The target is an acylphosphatase from Chloroflexota.

Target sequence: MTKSQLEKRLHATVEGQVQGVGFRYFVLEAAQALNLVGWVRNTYRGEVELVAEGAQEQLDRLLRLVQRGPSMSYVANVRVSWEEPTGDYDRFQVVASL

Starting minibinder: MSAVEKLKEVLEVLKGVEGEESRYLYYYAMDYLDSGDPSGQENSYNLAMEASKKILEDEEVPEEDKEIVREVREYLIRVFEERRR

The predicted pose of the binder on its target:
């Protein structure tokens, strides 16, 4: 297998009681520990939205953590889209709400 | 240096404090700081204050670490008060 065959892009939108509970920084720490790049943000609809690129196995681990969330969150649903990686990111960041 | 800038500096020092509760204090405090709407961040502020209290009440936490947490708490309160005005 080549590196490009193993790399994917996870686009996830997390619904529930997920803002104001440290979710973005929980995701940031997890993504950095998993060597993933991309971003996480709050949305104006009360969601947490993220994009992560990297190895499929590490993305699967991130998704499981996101589905659980930090201890004071309630994750009602996670909408997931698997996409082709862009190669546009060199780190994982918390970015401005949209 | 503003209260926000001071709080960010102390939160970087907090990363060196071990423990699950200090990790959550960091998450909540950073979440609070990165709000676009200060009135909407009251929950993360309250969670940060609760986490800091648990650390300060834990007899097994070294006094050096508690001093860091007290400083985080001091600047959290200052930022919260400034945002209410």
């Amino acid at each position: 297998m080549t590196k490009s065959q193993l790399e994917k892009r996870l686009h996830a939108t997390v619904e529930g009681q997920v803002q104001g509970v440290g979710f973005r920084y929980f995701v940031l720490e997890a993504a950095q520990a998993l060597n993933l790049v991309g971003w996480v943000r709050n949305t104006y609809r009360g969601e947490v939205e993220l994009v992560a690129e990297g190895a499929q196995e590490q993305l699967d681990r991130l998704l499981r953590l996101v589905q659980r969330g930090p201890s004071m969150s309630y994750v009602a649903n996670v909408r997931v889209s698997w996409e082709e990686p862009t190669g546009d990111y060199d780190r994982f960041q918390v970015v401005a709400s949209l | 240096m503003s209260a926000v800038e001071k709080l960010k500096e102390v939160l970087e020092v907090l990363k060196g404090v071990e423990g699950e509760e200090s990790r959550y204090l960091y998450y909540y405090a950073m979440d609070y700081l990165d709000s676009g709407d200060p009135s909407g961040q009251e929950n993360s502020y309250n969670l940060a204050m609760e986490a800091s209290k648990k650390i300060l009440e834990d007899e097994e936490v070294p006094e050096e670490d508690k001093e860091i947490v007290r400083e985080v708490r001091e600047y959290l309160i200052r930022v919260f008060e400034e945002r209410r005005r």

Every structure and binding outcome described here is a computational prediction rather than a measurement.

The first variant of the binder is Y24S+Y28W, both in helix 2. Y24 rests against target P70 and S71 and hydrogen-bonds to the S71 backbone, while Y28 contacts target V21. The modelled interface deteriorates sharply, so the starting design remains the parent, the design on which mutations are made. W28 gains a hydrogen bond to the target V21 backbone and reaches S71 and M72, but S24 only grazes S71. Losing the tyrosine at 24 probably costs more than the tryptophan returns.

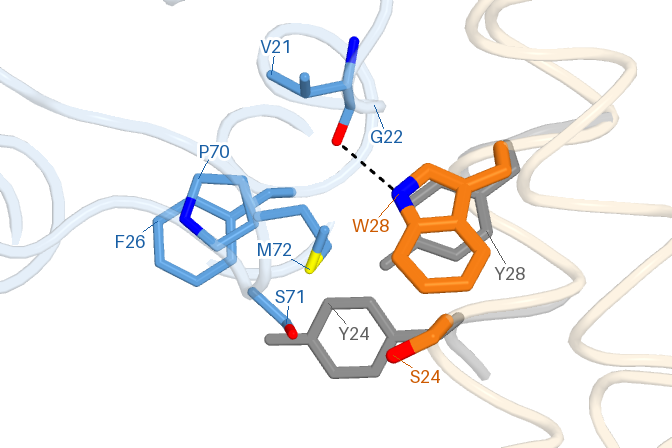
Y24S+Y28W near target V21, P70, S71 and M72, with old side chains gray, new ones orange and target residues blue. Only one of the repeated predictions is pictured each time, with dashes for its possible hydrogen bonds; the text counts only contacts that most of the models share.

V4A+S44A pairs a helix 1 residue that has no steady target contact with a helix 3 serine lying against target G20. The modelled interface is essentially unchanged, and the parent stays. A44 keeps both the packing and the backbone-to-backbone hydrogen bond with that glycine, so the serine hydroxyl seems dispensable.

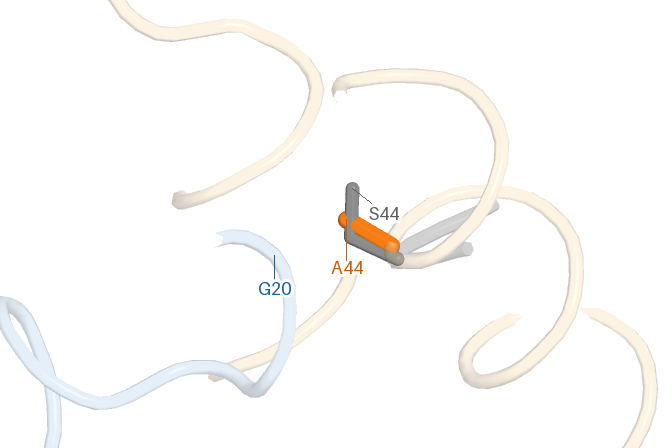
S44A beside target G20.

V17T+P62K alters two binder loop residues, neither in regular contact with the target. The modelled interface holds level. The replacements make no lasting contact either, and they are not kept.

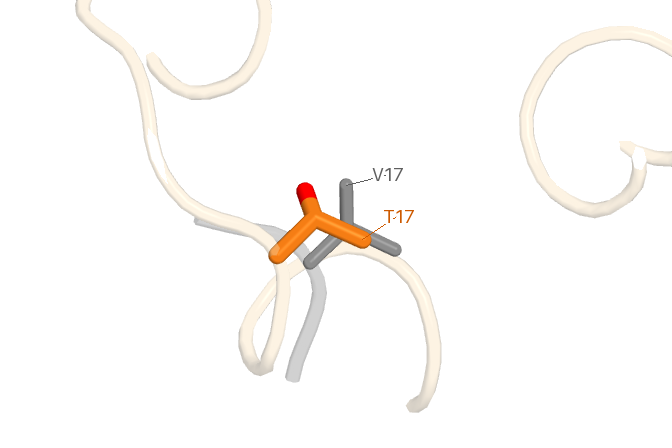
V17T, with no target residue near enough to draw.

E18M+D58N removes two negative charges from binder loops, again at positions without steady target contacts. This leaves the modelled interface about where it was, and the parent stands. M18 and N58 stay uninvolved, suggesting that these charges matter little to the target.

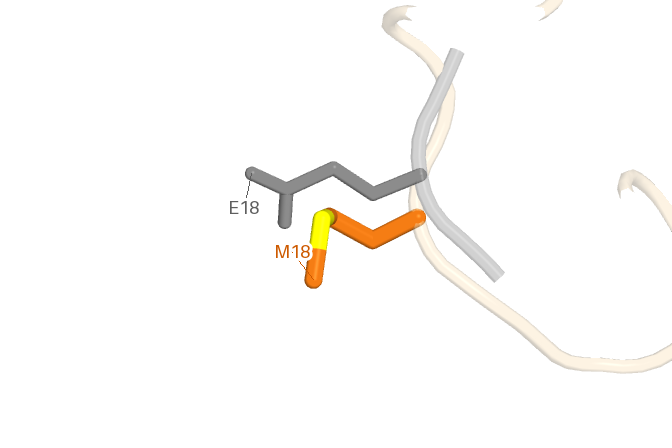
E18M, with no target residue in close range.

In M30F+N43H, the helix 2 methionine leans on target Y25, and the helix 3 asparagine hydrogen-bonds to the backbone of target G20. The modelled interface deteriorates severely, and the variant is dropped. No reliable binding pose emerges. Either ring might be too bulky or rigid for the space its predecessor filled.

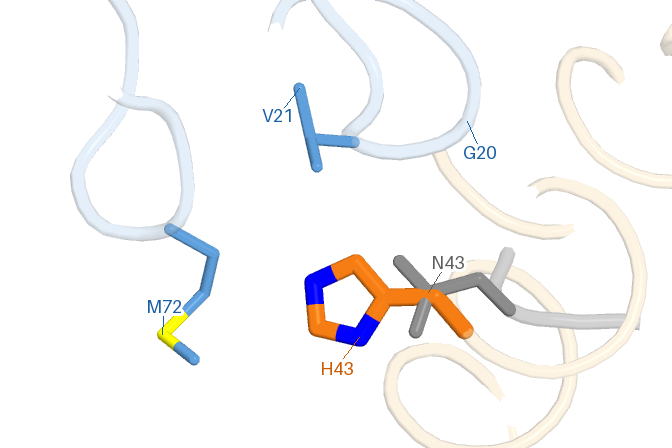
N43H near target G20, V21 and M72.

R23K+D31N changes both of helix 2's salt-bridging residues. R23 pairs with target E29, while D31 pairs with target R24 and hydrogen-bonds to the backbone of target G20, V21 and G22. A steep deterioration of the modelled interface follows, and the prediction cannot place the binder with confidence. Lysine keeps its charge, but asparagine loses the one that suited both the target arginine and the loop's backbone NH groups. That makes D31N the likelier cause, though it is not tested alone.

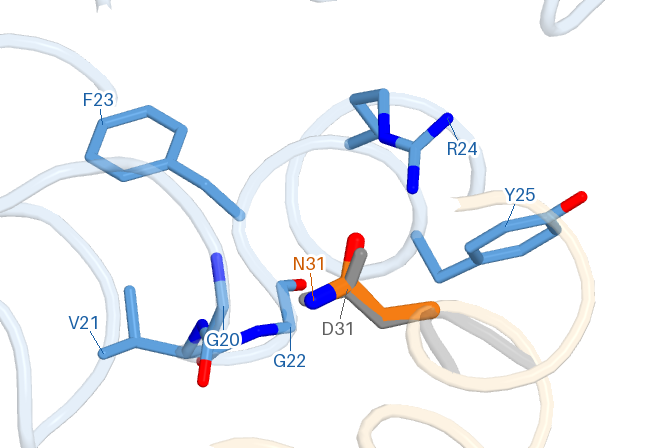
D31N overlaid on the parent's pose, beside target G20, V21, G22 and R24.

P38E+A51T changes two helix 3 residues that have no steady contact with the target. The modelled interface improves, and this variant becomes the parent. Neither E38 nor T51 forms a stable contact, so the contacts do not explain the gain.

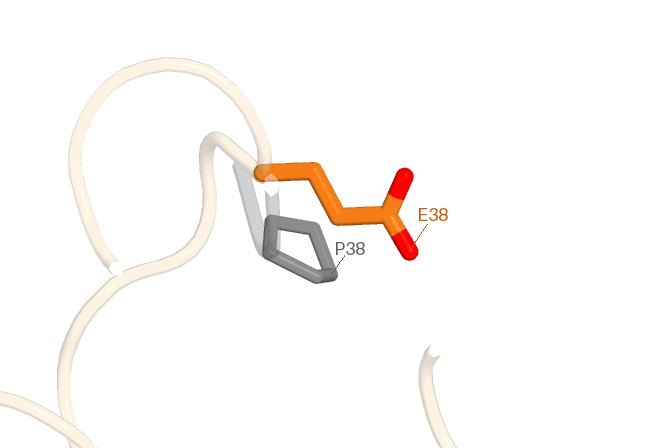
P38E, with no target residue close enough to show.

Next comes Y27F+G40N. Y27, in helix 2, sits against target G22, Y25, F26 and E29 and hydrogen-bonds to E29. G40, in helix 3, just brushes target G20. The modelled interface improves, and both mutations pass into the new parent. F27 keeps all four packing partners without the hydrogen bond, while N40 contacts target Q19 and G20 and hydrogen-bonds to Q19. The ring appears to do the main work at 27, and the amide adds a polar contact, but their contributions cannot be separated.

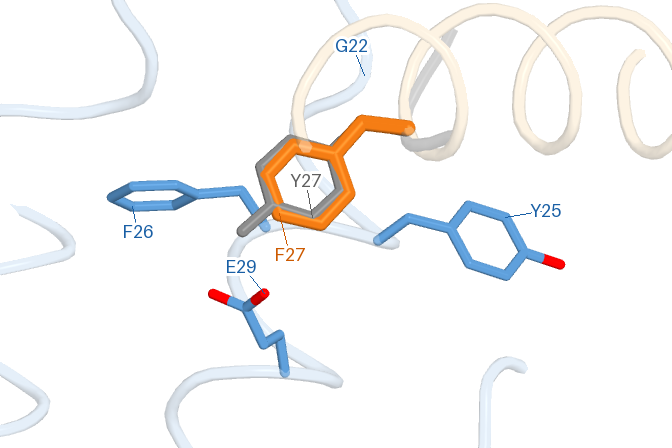
Y27F among target G22, Y25, F26 and E29.

D31Y+L47Y introduces two tyrosines. In this parent, D31 lies against target G20 and G22, bonds to the G22 backbone and pairs with target R24. L47, in helix 3, contacts target V21 and M72. The modelled interface deteriorates drastically, with no dependable pose. Tyrosine at 31 would forfeit the salt bridge and could crowd the target loop, while at 47 it may overfill a nonpolar site.

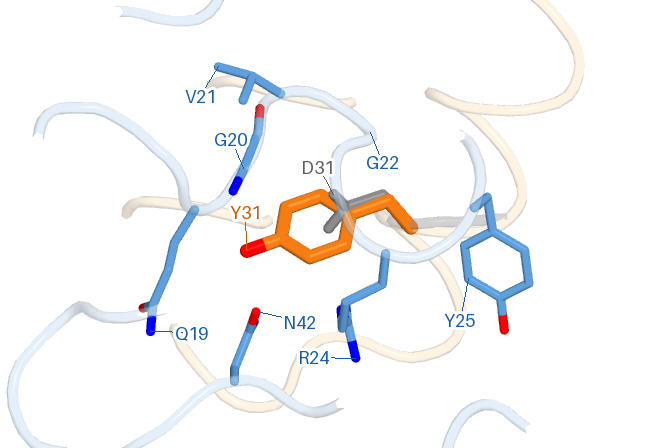
D31Y overlaid on the parent's pose, near target G20, G22 and R24.

R23I+Y24W replaces the arginine that packs and pairs with target E29 and the tyrosine covering target P70 and S71. Here the modelled interface deteriorates badly, and the binder's placement becomes uncertain. Isoleucine cannot form a salt bridge, and tryptophan, although aromatic, may be unable to reproduce the tyrosine's fit and backbone hydrogen bond.

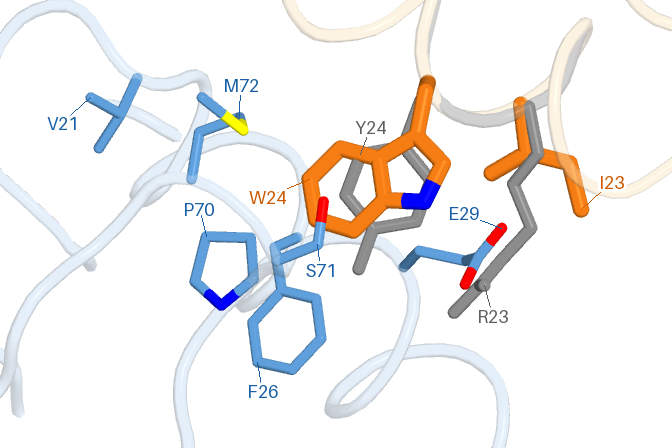
R23I+Y24W on the parent's pose, near target F26, E29, P70 and S71.

R23F+M30A alters the binder's partners for target E29 and Y25, respectively. The result is a large deterioration of the modelled interface, with no convincing pose. Phenylalanine offers the glutamate no countercharge, and alanine is probably too short to cover the tyrosine ring.

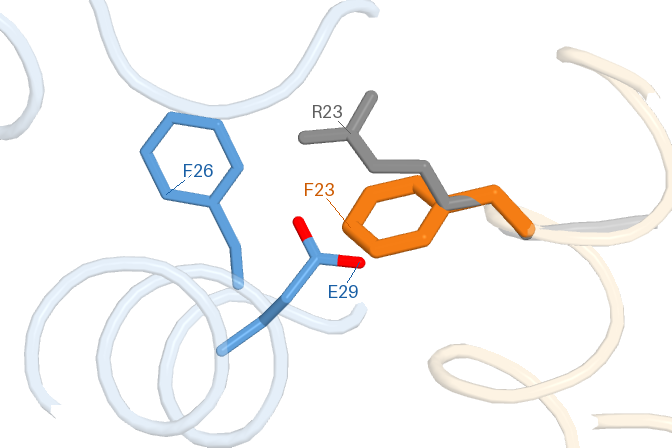
R23F on the parent's pose, beside target F26 and E29.

Y28W+L47Q changes two residues that share target V21, with L47 also touching target M72. The modelled interface deteriorates heavily, and no trustworthy pose is found. Glutamine would put a polar amide against two hydrophobic side chains. W28 could also contribute, since both variants containing it fare poorly.

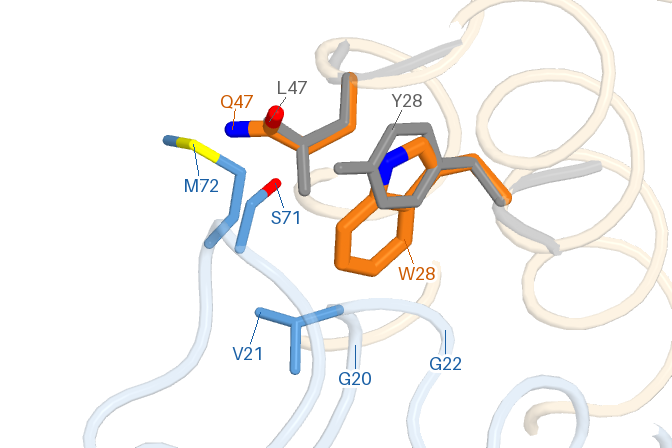
Y28W+L47Q on the parent's pose, near target V21, S71 and M72.

F27Y+S44L restores the hydroxyl to the ring lying on target G22, Y25, F26 and E29, and enlarges the serine next to target G20. The modelled interface deteriorates, so the parent is retained. Y27 regains its hydrogen bond to target E29. L44 reaches target V21 but loses the backbone bond to G20. Elsewhere, binder R23 and D31 stop packing on target E29 and G20, respectively, and binder D34 loses its backbone bond to target R24. Leucine may wedge the chains apart where serine and alanine fit.

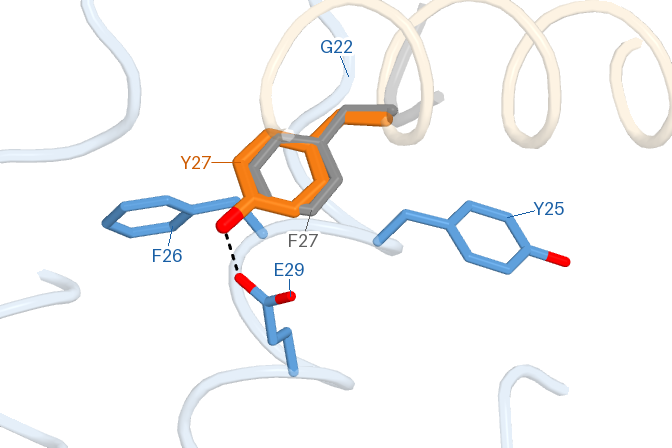
F27Y against target G22, Y25, F26 and E29.

Y24N+D34I replaces the tyrosine on target P70 and S71, along with a helix 2 aspartate that hydrogen-bonds to target R24 and Y25 and lies against Y25. The modelled interface deteriorates. N24 scarcely reaches target S71, and I34 touches target R24 and Y25 without hydrogen bonds. Binder E38 now forms a salt bridge with target R24 and hydrogen bonds with target N42 and S97, but these apparently do not make up for the losses.

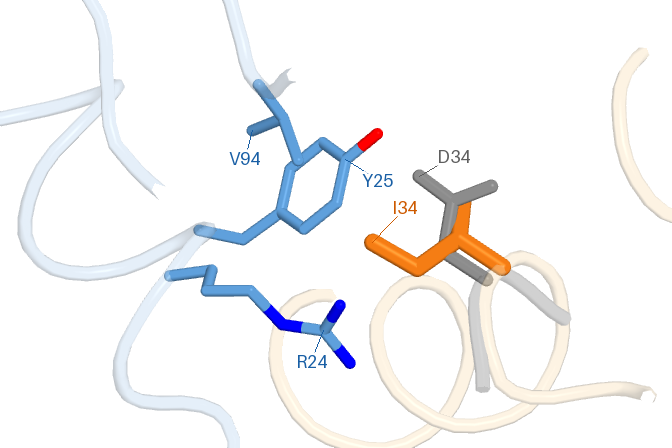
D34I near target R24, Y25 and V94.

Y24M+L47A changes the residues covering target P70 and S71 and target V21 and M72, respectively. The modelled interface deteriorates greatly. M24 only skims its former partners, and A47 hardly reaches target M72. Binder Y28 picks up contact with M72, but binder N43 loses its bond to target G20. Neither replacement seems able to fill the space left behind.

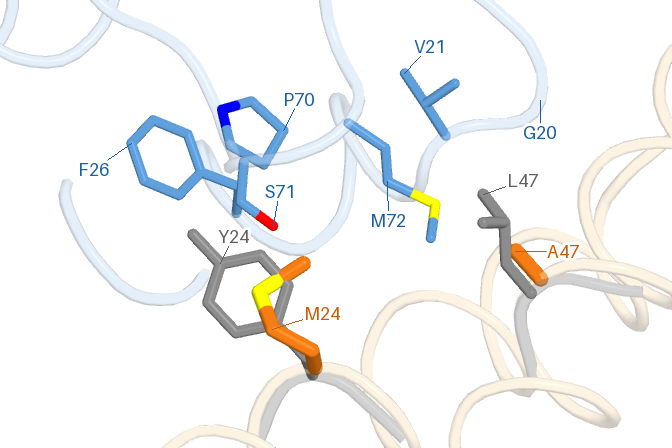
Y24M+L47A near target V21, P70, S71 and M72.

F27Y+N40E revisits the ring against target G22, Y25, F26 and E29, and changes the asparagine that contacts target Q19 and G20. Relative to the parent, the modelled interface deteriorates. Y27 again hydrogen-bonds to target E29. E40 still touches target Q19, but trades its hydrogen bond there for one to target N42 and leaves G20. The longer, charged side chain may fit this loop less well, although the tyrosine could share the blame.

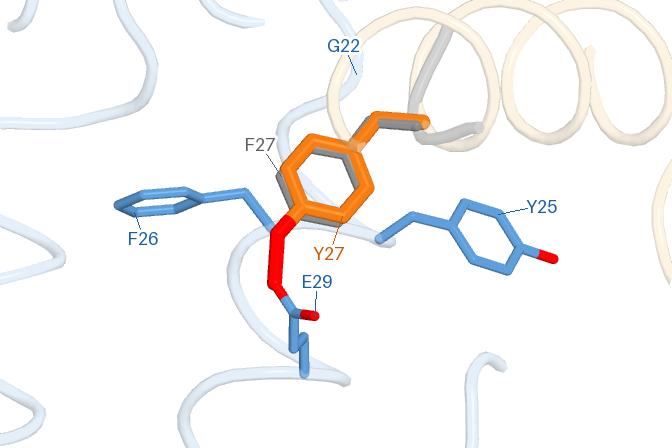
F27Y with target G22, Y25, F26 and E29.

R23Q+N43D alters the salt bridge to target E29 and the hydrogen bond to the target G20 backbone. The modelled interface deteriorates profoundly, leaving no credible pose. Glutamine lacks the positive charge, and aspartate lacks the amide that could donate a hydrogen bond to a backbone carbonyl. Either loss might be responsible.

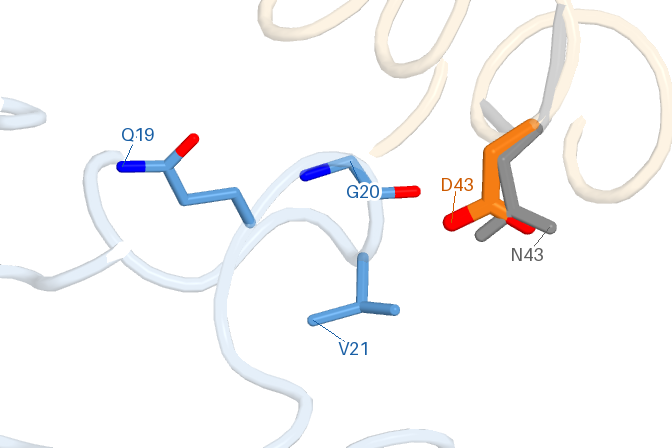
N43D on the parent's pose, near target Q19, G20 and V21.

D31N+N40V changes the aspartate engaging target G20, G22 and R24 and the asparagine bonded to target Q19. Deterioration of the modelled interface is severe, and the binder finds no well-defined position. Valine's side chain cannot hydrogen-bond, but earlier parents managed with glycine at 40, so suspicion again falls mainly on the lost charge at 31.

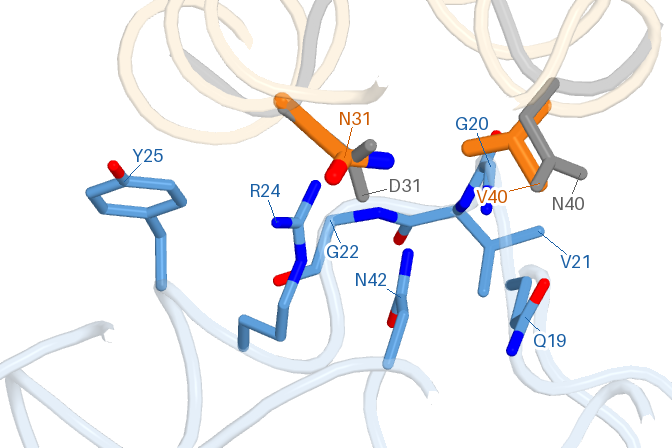
D31N+N40V on the parent's pose, near target Q19, G20, G22 and R24.

Y28L+M30D replaces the side chains resting on target V21 and Y25, respectively. The modelled interface deteriorates steeply, and the pose is unresolved. Leucine offers less surface than tyrosine, while aspartate puts a short, charged group where a flexible, nonpolar one covered an aromatic ring.

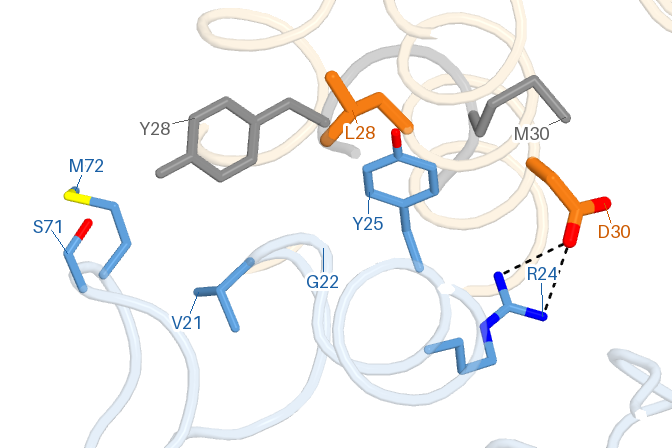
Y28L+M30D near target V21, R24 and Y25.

The best design overall carries Y27F+P38E+G40N+A51T. Its modelled interface is confidently predicted and improves on the starting one.

Final minibinder: MSAVEKLKEVLEVLKGVEGEESRYLYFYAMDYLDSGDESNQENSYNLAMETSKKILEDEEVPEEDKEIVREVREYLIRVFEERRR

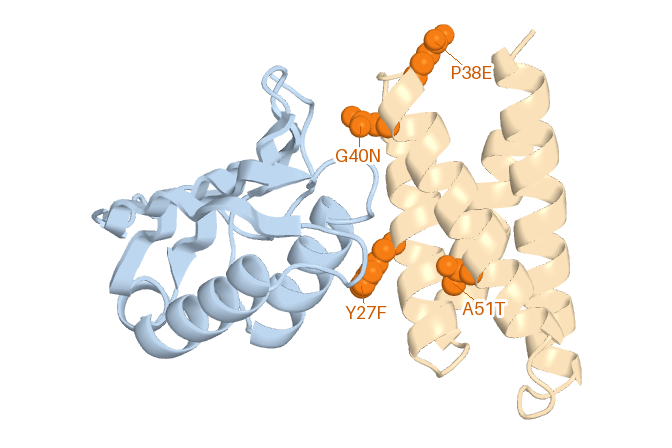
The final complex, with the target pale blue, the binder pale orange and side chains that differ from the start shown as orange spheres.

The predictions favor a binder whose helices 2 and 3 grip the target's Q19–G22 loop, the helix that follows it and the P70–M72 loop. Because mutations came in pairs, each single-position preference is an inference. The favored charges are aspartate at binder position 31, facing target R24 and the loop backbone, and arginine at 23, facing target E29. Every variant that replaces either fares much worse, even with a similar side chain.

For packing, the predictions favor tyrosine at binder position 24 on target P70 and S71, and phenylalanine at 27 against target Y25 and F26, though tyrosine also fits there. Binder Y28 and L47 cover target V21, and binder M30 covers target Y25. Hydrogen bonds come from binder D34 to target R24 and Y25, and from binder N40 and N43 to target Q19 and G20. Position 44 appears to need a small residue such as serine or alanine. Binder E38 and T51 accompany a predicted gain that remains unexplained.

The predictions argue against neutralizing either salt bridge, giving up the tyrosine at 24, adding bulk beside target G20, and putting short or polar side chains at binder positions 30 and 47.